# Substitutions in a minibinder against an archaeal Mrr domain protein

Target, an archaeal type IV restriction endonuclease Mrr domain-containing protein: MPIYHHKSKLKSEDISSEIIKYWDSKENCQYVSELNINNQRADIFLTCETGNVAVEVKSYAPTLSDVSQVSGFAVESSKNYNRETIAVIVFPNEKVSEDVQKFADERNVKLYPTKDIKKLKEKIDSDFNF

Starting binder, 82 residues: GIRALRRERERLEEQLRKLGVEVPRLAAVHEFTLREMARARAEGDEERYEMLEAQAERILEVFRKVLRRAQRRARRRARRRR

The predicted pose of the binder on its target:
Amino acid sequence: MPIYHHKSKLKSEDISSEIIKYWDSKENCQYVSELNINNQRADIFLTCETGNVAVEVKSYAPTLSDVSQVSGFAVESSKNYNRETIAVIVFPNEKVSEDVQKFADERNVKLYPTKDIKKLKEKIDSDFNF
Amino acid sequence: GIRALRRERERLEEQLRKLGVEVPRLAAVHEFTLREMARARAEGDEERYEMLEAQAERILEVFRKVLRRAQRRARRRARRRR
């Protein structure tokens, strides 16, 4: 399959674009790409009237370090903007190790493989009353 | 510079306010970015300053997008009320 090197990267960019387009259509939300707060970075930061979402888009199944990093960003975001920030990692349709899933649950980081991107949209719509 | 960026945000916020639109959370993100720029300058971290300046410009472009959307909505409402 000669396309997988470059497609892994393109898939990440395609997913980011899909997320941005979906929430950009919501009047009460704005997004900022590659937002830095106190040297912590998120690929996509969505700020809405009802809350914030920090989204990391990975080209691989998340590691413990990935979960820790987005959790740290969400903590910094919540402190600095006085709003709860939902931390999300979107990644390819690959298995997530049990340890990573348990850690993500403990840190309130939501893990969404690309097959479940519709569920992510529905979850945020419900939580933010869209 | 920081003052110019803040002034431009304030100008966009005023235009939005006239259309009944406020985006206080986006404004908070921009203001925090400007304060980080000031810190980077004080520390002599020019690379970080330039990165934050680019971020501040990206946020201003989000304000401009919100303004364009608000203006389109206002024009549509005006046509319907007639």
């Amino acid at each position: 399959m000669p396309i997988y090197h470059h497609k892994s990267k393109l898939k990440s960019e395609d997913i980011s674009s899909e997320i941005i387009k979906y929430w950009d259509s919501k009047e009460n939300c704005q997004y900022v790409s590659e937002l830095n707060i106190n040297n912590q970075r998120a690929d996509i930061f969505l700020t809405c009237e009802t809350g914030n979402v920090a989204v990391e888009v990975k080209s691989y199944a998340p590691t413990l370090s990935d979960v820790s990093q987005v959790s740290g960003f969400a903590v910094e975001s919540s402190k600095n903007y006085n709003r709860e920030t939902i931390a999300v990692i979107v990644f390819p349709n690959e298995k997530v190790s049990e340890d990573v899933q348990k850690f993500a649950d403990e840190r309130n980081v939501k893990l969404y493989p690309t097959k479940d991107i519709k569920k992510l949209k529905e979850k945020i719509d419900s939580d933010f009353n869209f | 510079g920081i003052r110019a960026l803040r002034r431009e945000r304030e100008r966009l916020e005023e235009q939005l306010r006239k259309l009944g639109v406020e985006v206080p959370r986006l404004a908070a993100v921009h203001e925090f970015t400007l304060r980080e720029m000031a810190r980077a300058r004080a520390e002599g971290d020019e690379e970080r300053y330039e990165m934050l300046e680019a971020q501040a410009e990206r946020i201003l472009e989000v304000f401009r997008k919100v303004l364009r959307r608000a203006q389109r909505r206002a024009r549509r409402r005006a046509r319907r009320r007639r």

The binder's second and third helices meet target strands bearing Val32, Leu35, Ile37 and Thr47. Nearby on the target lie Tyr81, Arg83, an asparagine-rich stretch and the acidic Asp24 and Glu27. All structures and outcomes here come from computation, not experiment. Each candidate is compared with the template, the best design so far, which is retained unless a candidate improves on it.

## R25P/E36K

With R25P/E36K, predicted binding deteriorates. In the template, binder Arg25 rests against target Thr47 and Arg83, and binder Glu36 hydrogen-bonds to the backbone of target Asn38. The candidate cannot be placed reliably. Proline may distort the helix, and lysine cannot accept a hydrogen bond as glutamate does.

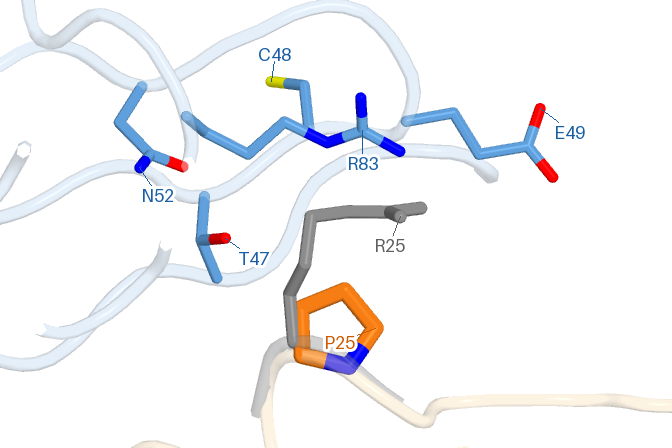
R25P overlaid on the template's pose near target Thr47 and Arg83, with the old side chain gray, the new one orange and target residues blue. These views use one predicted model apiece and draw its polar contacts as dashes; the text follows the consensus of the predictions, so the two can differ.

## F32Q/Q55W

F32Q/Q55W is a predicted loss for binding. Binder Phe32 lies against target Ile37, Asn80 and Tyr81, while binder Gln55 touches Leu35 and hydrogen-bonds to the Asn36 backbone. No dependable pose emerges, perhaps because glutamine covers the hydrophobic patch poorly or tryptophan crowds the strand.

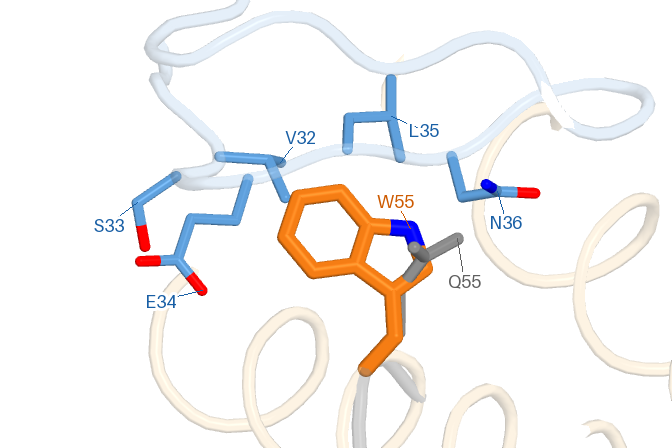
Q55W overlaid on the template's pose beside target Leu35 and Asn36.

## L26V/E36R

After L26V/E36R, the binder is expected to lose affinity. Its Leu26 normally contacts target Gln30, and its Glu36 bonds to target Asn38. The new arrangement is uncertain, so either the shorter valine or the charge reversal could be responsible.

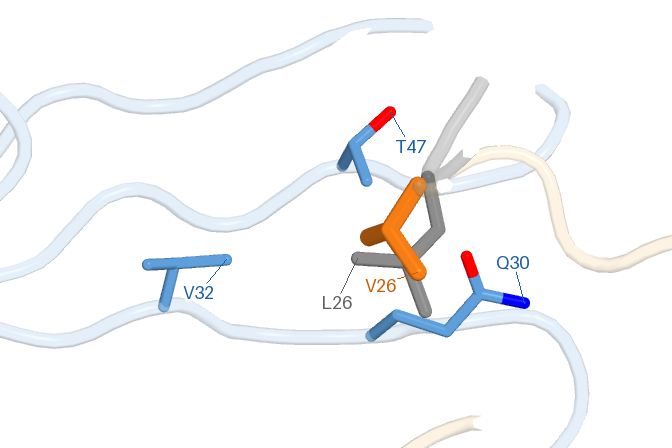
L26V with target Gln30, Val32 and Thr47.

## R25Y

Variant R25Y behaves in the model like the template. Tyrosine removes a positive charge beside target Arg83, keeps contact with that residue and exchanges Thr47 for Glu49. Any relief of repulsion appears insufficient to help here.

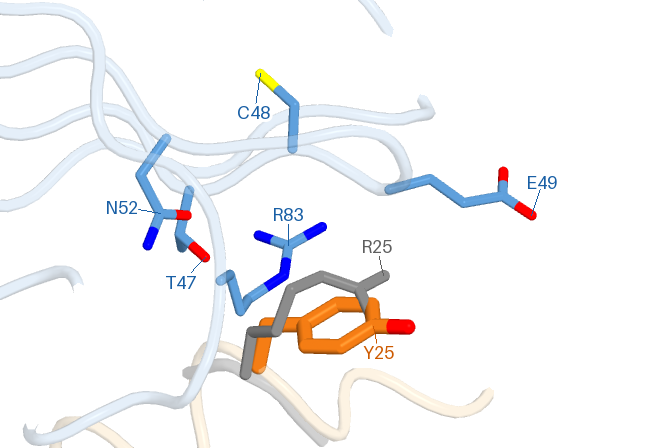
R25Y among target Thr47, Glu49 and Arg83.

## R25V/R58A

The R25V/R58A variant shows essentially unchanged predicted binding. Binder Val25 keeps target Thr47 and Arg83 and adds Phe45 and Tyr81. Binder Ala58, however, gives up arginine's hydrogen bonds to the backbone of target Ser33 and Glu34, and Leu26 leaves target Gln30. Gains and losses may cancel.

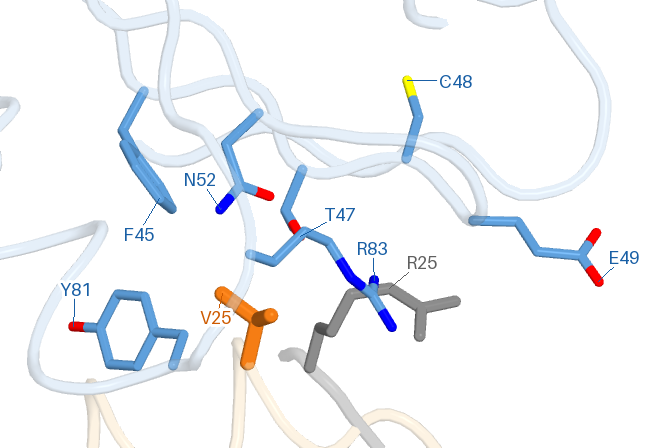
R25V with target Phe45, Thr47, Tyr81 and Arg83.

## V29M/M51S

V29M/M51S is predicted to leave the binder holding on about as before. The longer Met29 extends from target Leu35 and Tyr81 to Val32 and Phe45, whereas Ser51 loses methionine's contact with target Asn36. Binder Arg25 gains polar contacts as Glu36 loses its hydrogen bond, suggesting another even trade.

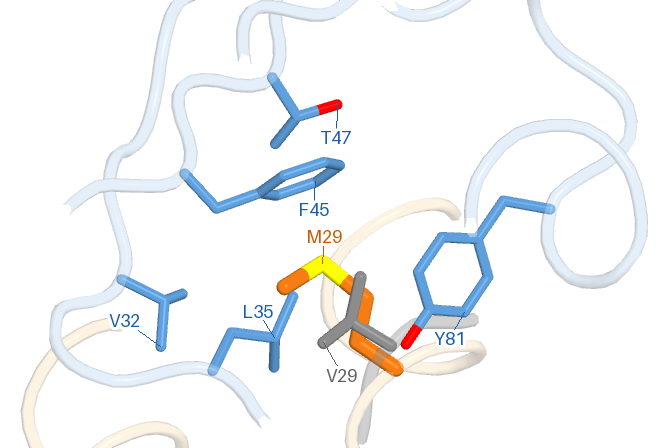
V29M with target Val32, Leu35, Phe45 and Tyr81.

## R69F/R73M

For R69F/R73M, computed binding weakens. Binder Arg69 and Arg73 form salt bridges with target Asp24 and Glu27, respectively. The candidate has no well-defined placement, plausibly because hydrophobic side chains cannot pair with these acids.

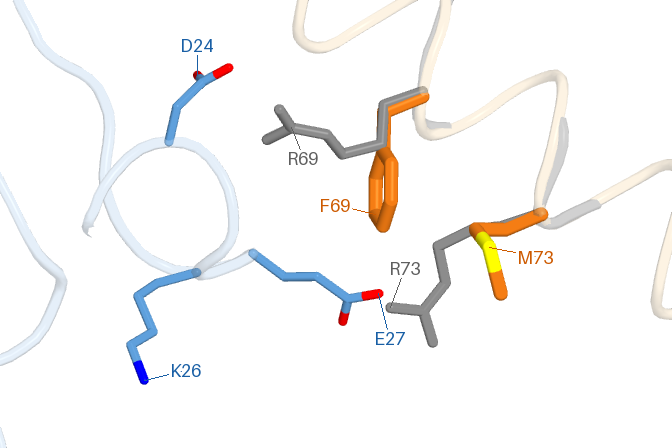
R69F/R73M overlaid on the template's pose near target Asp24 and Glu27.

## R48Q/R58A

R48Q/R58A amounts to a predicted setback. It replaces the arginines that hydrogen-bond to target Asn39 and to the Ser33 and Glu34 backbone, and the resulting pose is unreliable. R58A was tolerated alongside R25V, so the cause may be the shorter reach of Gln48 or the combined loss.

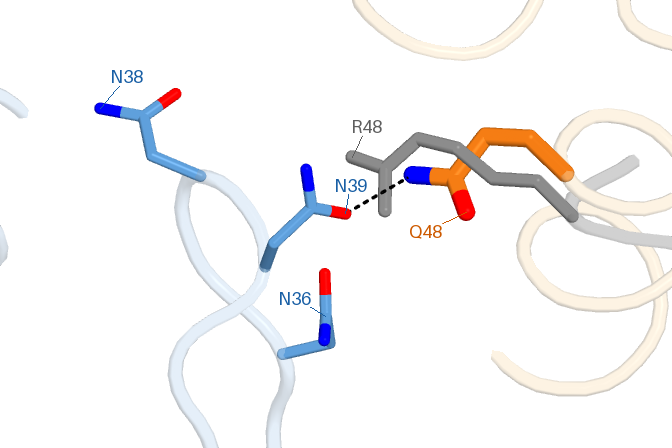
R48Q near target Asn36, Asn38 and Asn39.

## R35E

After R35E, the binder is expected to gain affinity. Neither arginine nor glutamate at binder position 35 makes steady contact with the target. Elsewhere, binder Arg25 gains hydrogen bonds to the backbone of target Asn28 and Thr47, and Leu26 reaches target Phe45. The effect seems indirect, perhaps through charge balance in this arginine-rich binder. The candidate becomes the template.

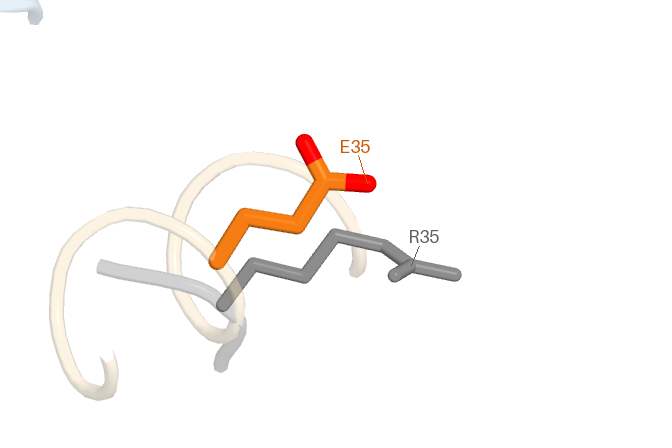
R35E, with no target residue close enough to be drawn.

## R25F/R58A

Variant R25F/R58A behaves as a weaker binder in the model. Binder Arg25 now hydrogen-bonds to the backbone of target Asn28, Thr47 and Cys48, and Arg58 still holds Ser33 and Glu34. Neither replacement side chain can make such bonds, and their joint loss may explain why no clear pose is found.

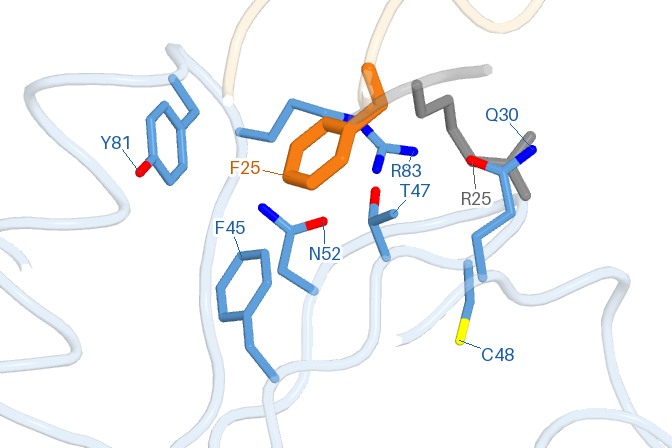
R25F overlaid on the template's pose near target Thr47, Tyr81 and Arg83.

## V29K/R48Q

The V29K/R48Q variant shows far poorer predicted binding. Binder Val29 sits against target Leu35 and Tyr81, and Arg48 bonds to target Asn39. The candidate's position is unresolved. Burying lysine in a hydrophobic patch is probably costly, although R48Q may contribute.

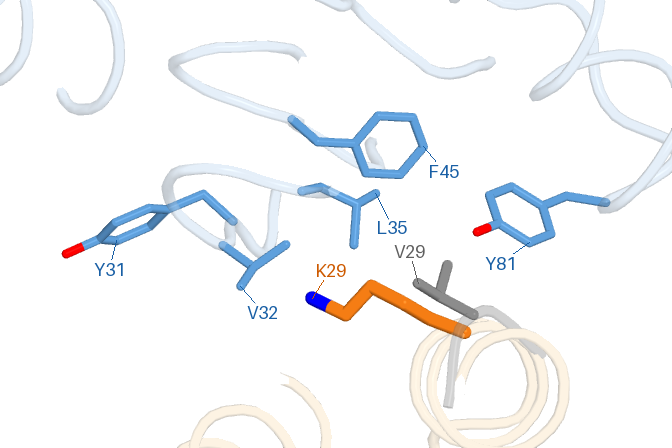
V29K overlaid on the template's pose near target Leu35, Phe45 and Tyr81.

## R25L/V29R

R25L/V29R is predicted to make the binder hold much less tightly. Leucine cannot reproduce Arg25's bonds to the target backbone, and arginine brings charge to where Val29 meets target Leu35 and Tyr81. No trustworthy pose results. Together with the previous candidate, this suggests that position 29 tolerates positive charge poorly.

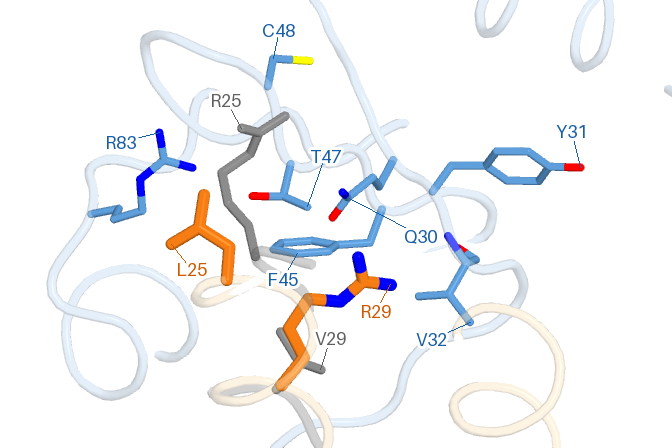
R25L/V29R overlaid on the template's pose near target Val32, Phe45 and Thr47.

## R48Y/R58Y

With R48Y/R58Y, predicted binding deteriorates sharply. The binder's arginines donate hydrogen bonds to target Asn39 and the Ser33 and Glu34 backbone. The tyrosine version cannot be positioned with confidence, and rigid rings may be unable to match the geometry of these flexible donors.

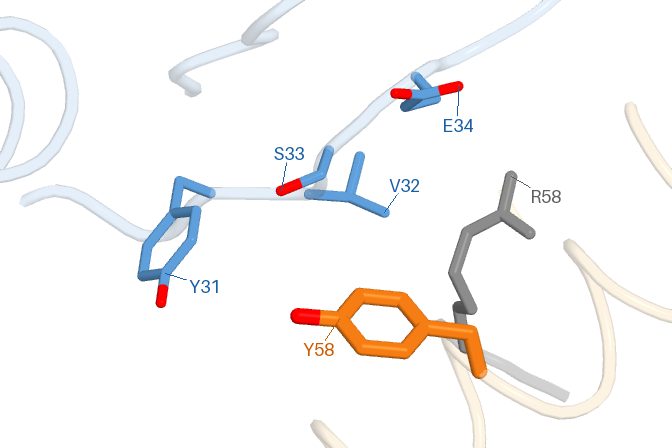
R58Y overlaid on the template's pose beside target Ser33 and Glu34.

## L26Y/I59L

L26Y/I59L is a loss for modelled binding. Binder Tyr26 keeps leucine's contacts with target Gln30, Val32, Phase45's strand neighbour Thr47 and Phe45 itself, and adds backbone hydrogen bonds. Binder Leu59 settles against target Val32, which isoleucine only grazed. Binder Lys65, Arg69 and Arg73 gain polar contacts, while Arg25 loses its bond to the Thr47 backbone. These mostly richer contacts do not explain the decline.

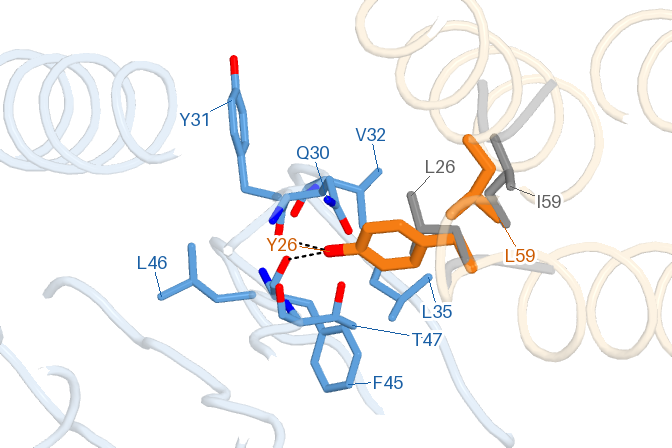
L26Y/I59L with target Gln30, Val32, Phe45 and Thr47.

## R25Y/E31A

After R25Y/E31A, the binder is expected to gain affinity over the template. Binder Tyr25 abandons arginine's backbone hydrogen bonds and lies against target Arg83, without the like-charge pairing. Binder position 31 has no steady target contact before or after, and Leu26 loses target Phe45. R25Y alone was neutral in the starting design, so helix-favoring Ala31 or the Glu35 background may matter. Both substitutions are carried forward.

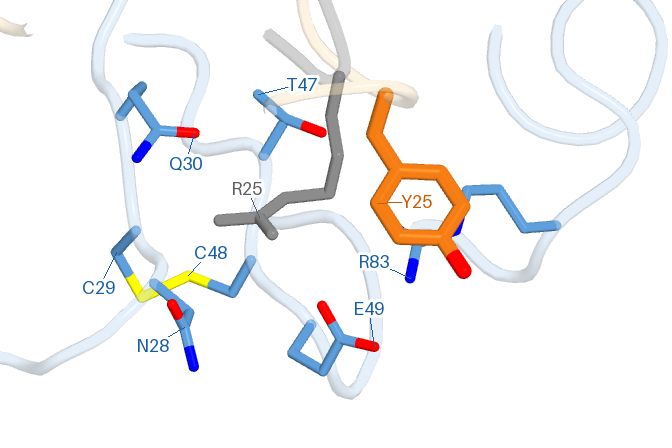
R25Y with target Asn28, Thr47, Cys48 and Arg83.

## V23P/Y25F

Variant V23P/Y25F behaves as an improved binder in the model. Binder Phe25 keeps target Arg83 and adds Asn52 and Tyr81, while Leu26 gains target Val32 and Phe45. Binder Pro23 drops valine's marginal contact with target Gln30. The ring may seat better without its hydroxyl, and proline may stiffen the loop, but their effects cannot be separated. Both are retained.

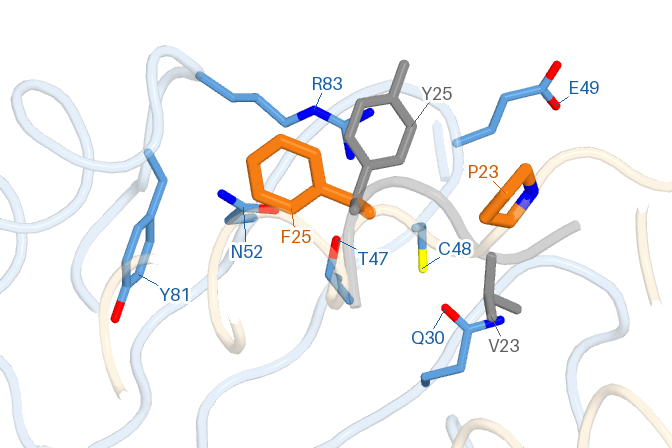
V23P/Y25F with target Gln30, Asn52, Tyr81 and Arg83.

## What the predictions favor at this site

The best design carries V23P/R25F/E31A/R35E. It has a confidently modelled interface and is predicted to bind far better than the start.

Final binder: GIRALRRERERLEEQLRKLGVEPPFLAAVHAFTLEEMARARAEGDEERYEMLEAQAERILEVFRKVLRRAQRRARRRARRRR

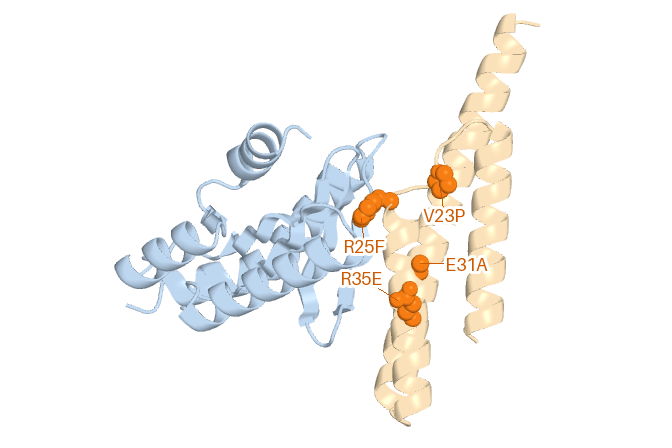
The final complex, with the target pale blue, the binder pale orange and side chains that differ from the start as orange spheres.

The predictions favor a hydrophobic face on the binder's second helix. Binder Leu26 covers target Val32, Phe45 and Thr47, Val29 meets Leu35 and Tyr81, and Phe32 lies against Ile37 and Tyr81. An aromatic ring at binder position 25 suits target Tyr81 and Arg83, although its benefit depends on the accompanying residues. Binder Met51, Ile59, Val62 and Val66 add packing from the third helix.

Around this face, the favored side chains are polar. Binder Glu36, Gln55 and Arg58 hydrogen-bond to the target backbone, Arg48 reaches Asn39, and Lys65 and Arg73 pair with Asp24 and Glu27. Away from the target, glutamate is preferred to arginine at binder position 35.

The predictions argue against positive charge at binder positions 29 and 36, proline at 25, replacing Arg48, and hydrophobic residues facing the target's acidic patch. These warnings come from paired substitutions and remain inferences. Additional contacts alone do not ensure better predicted binding.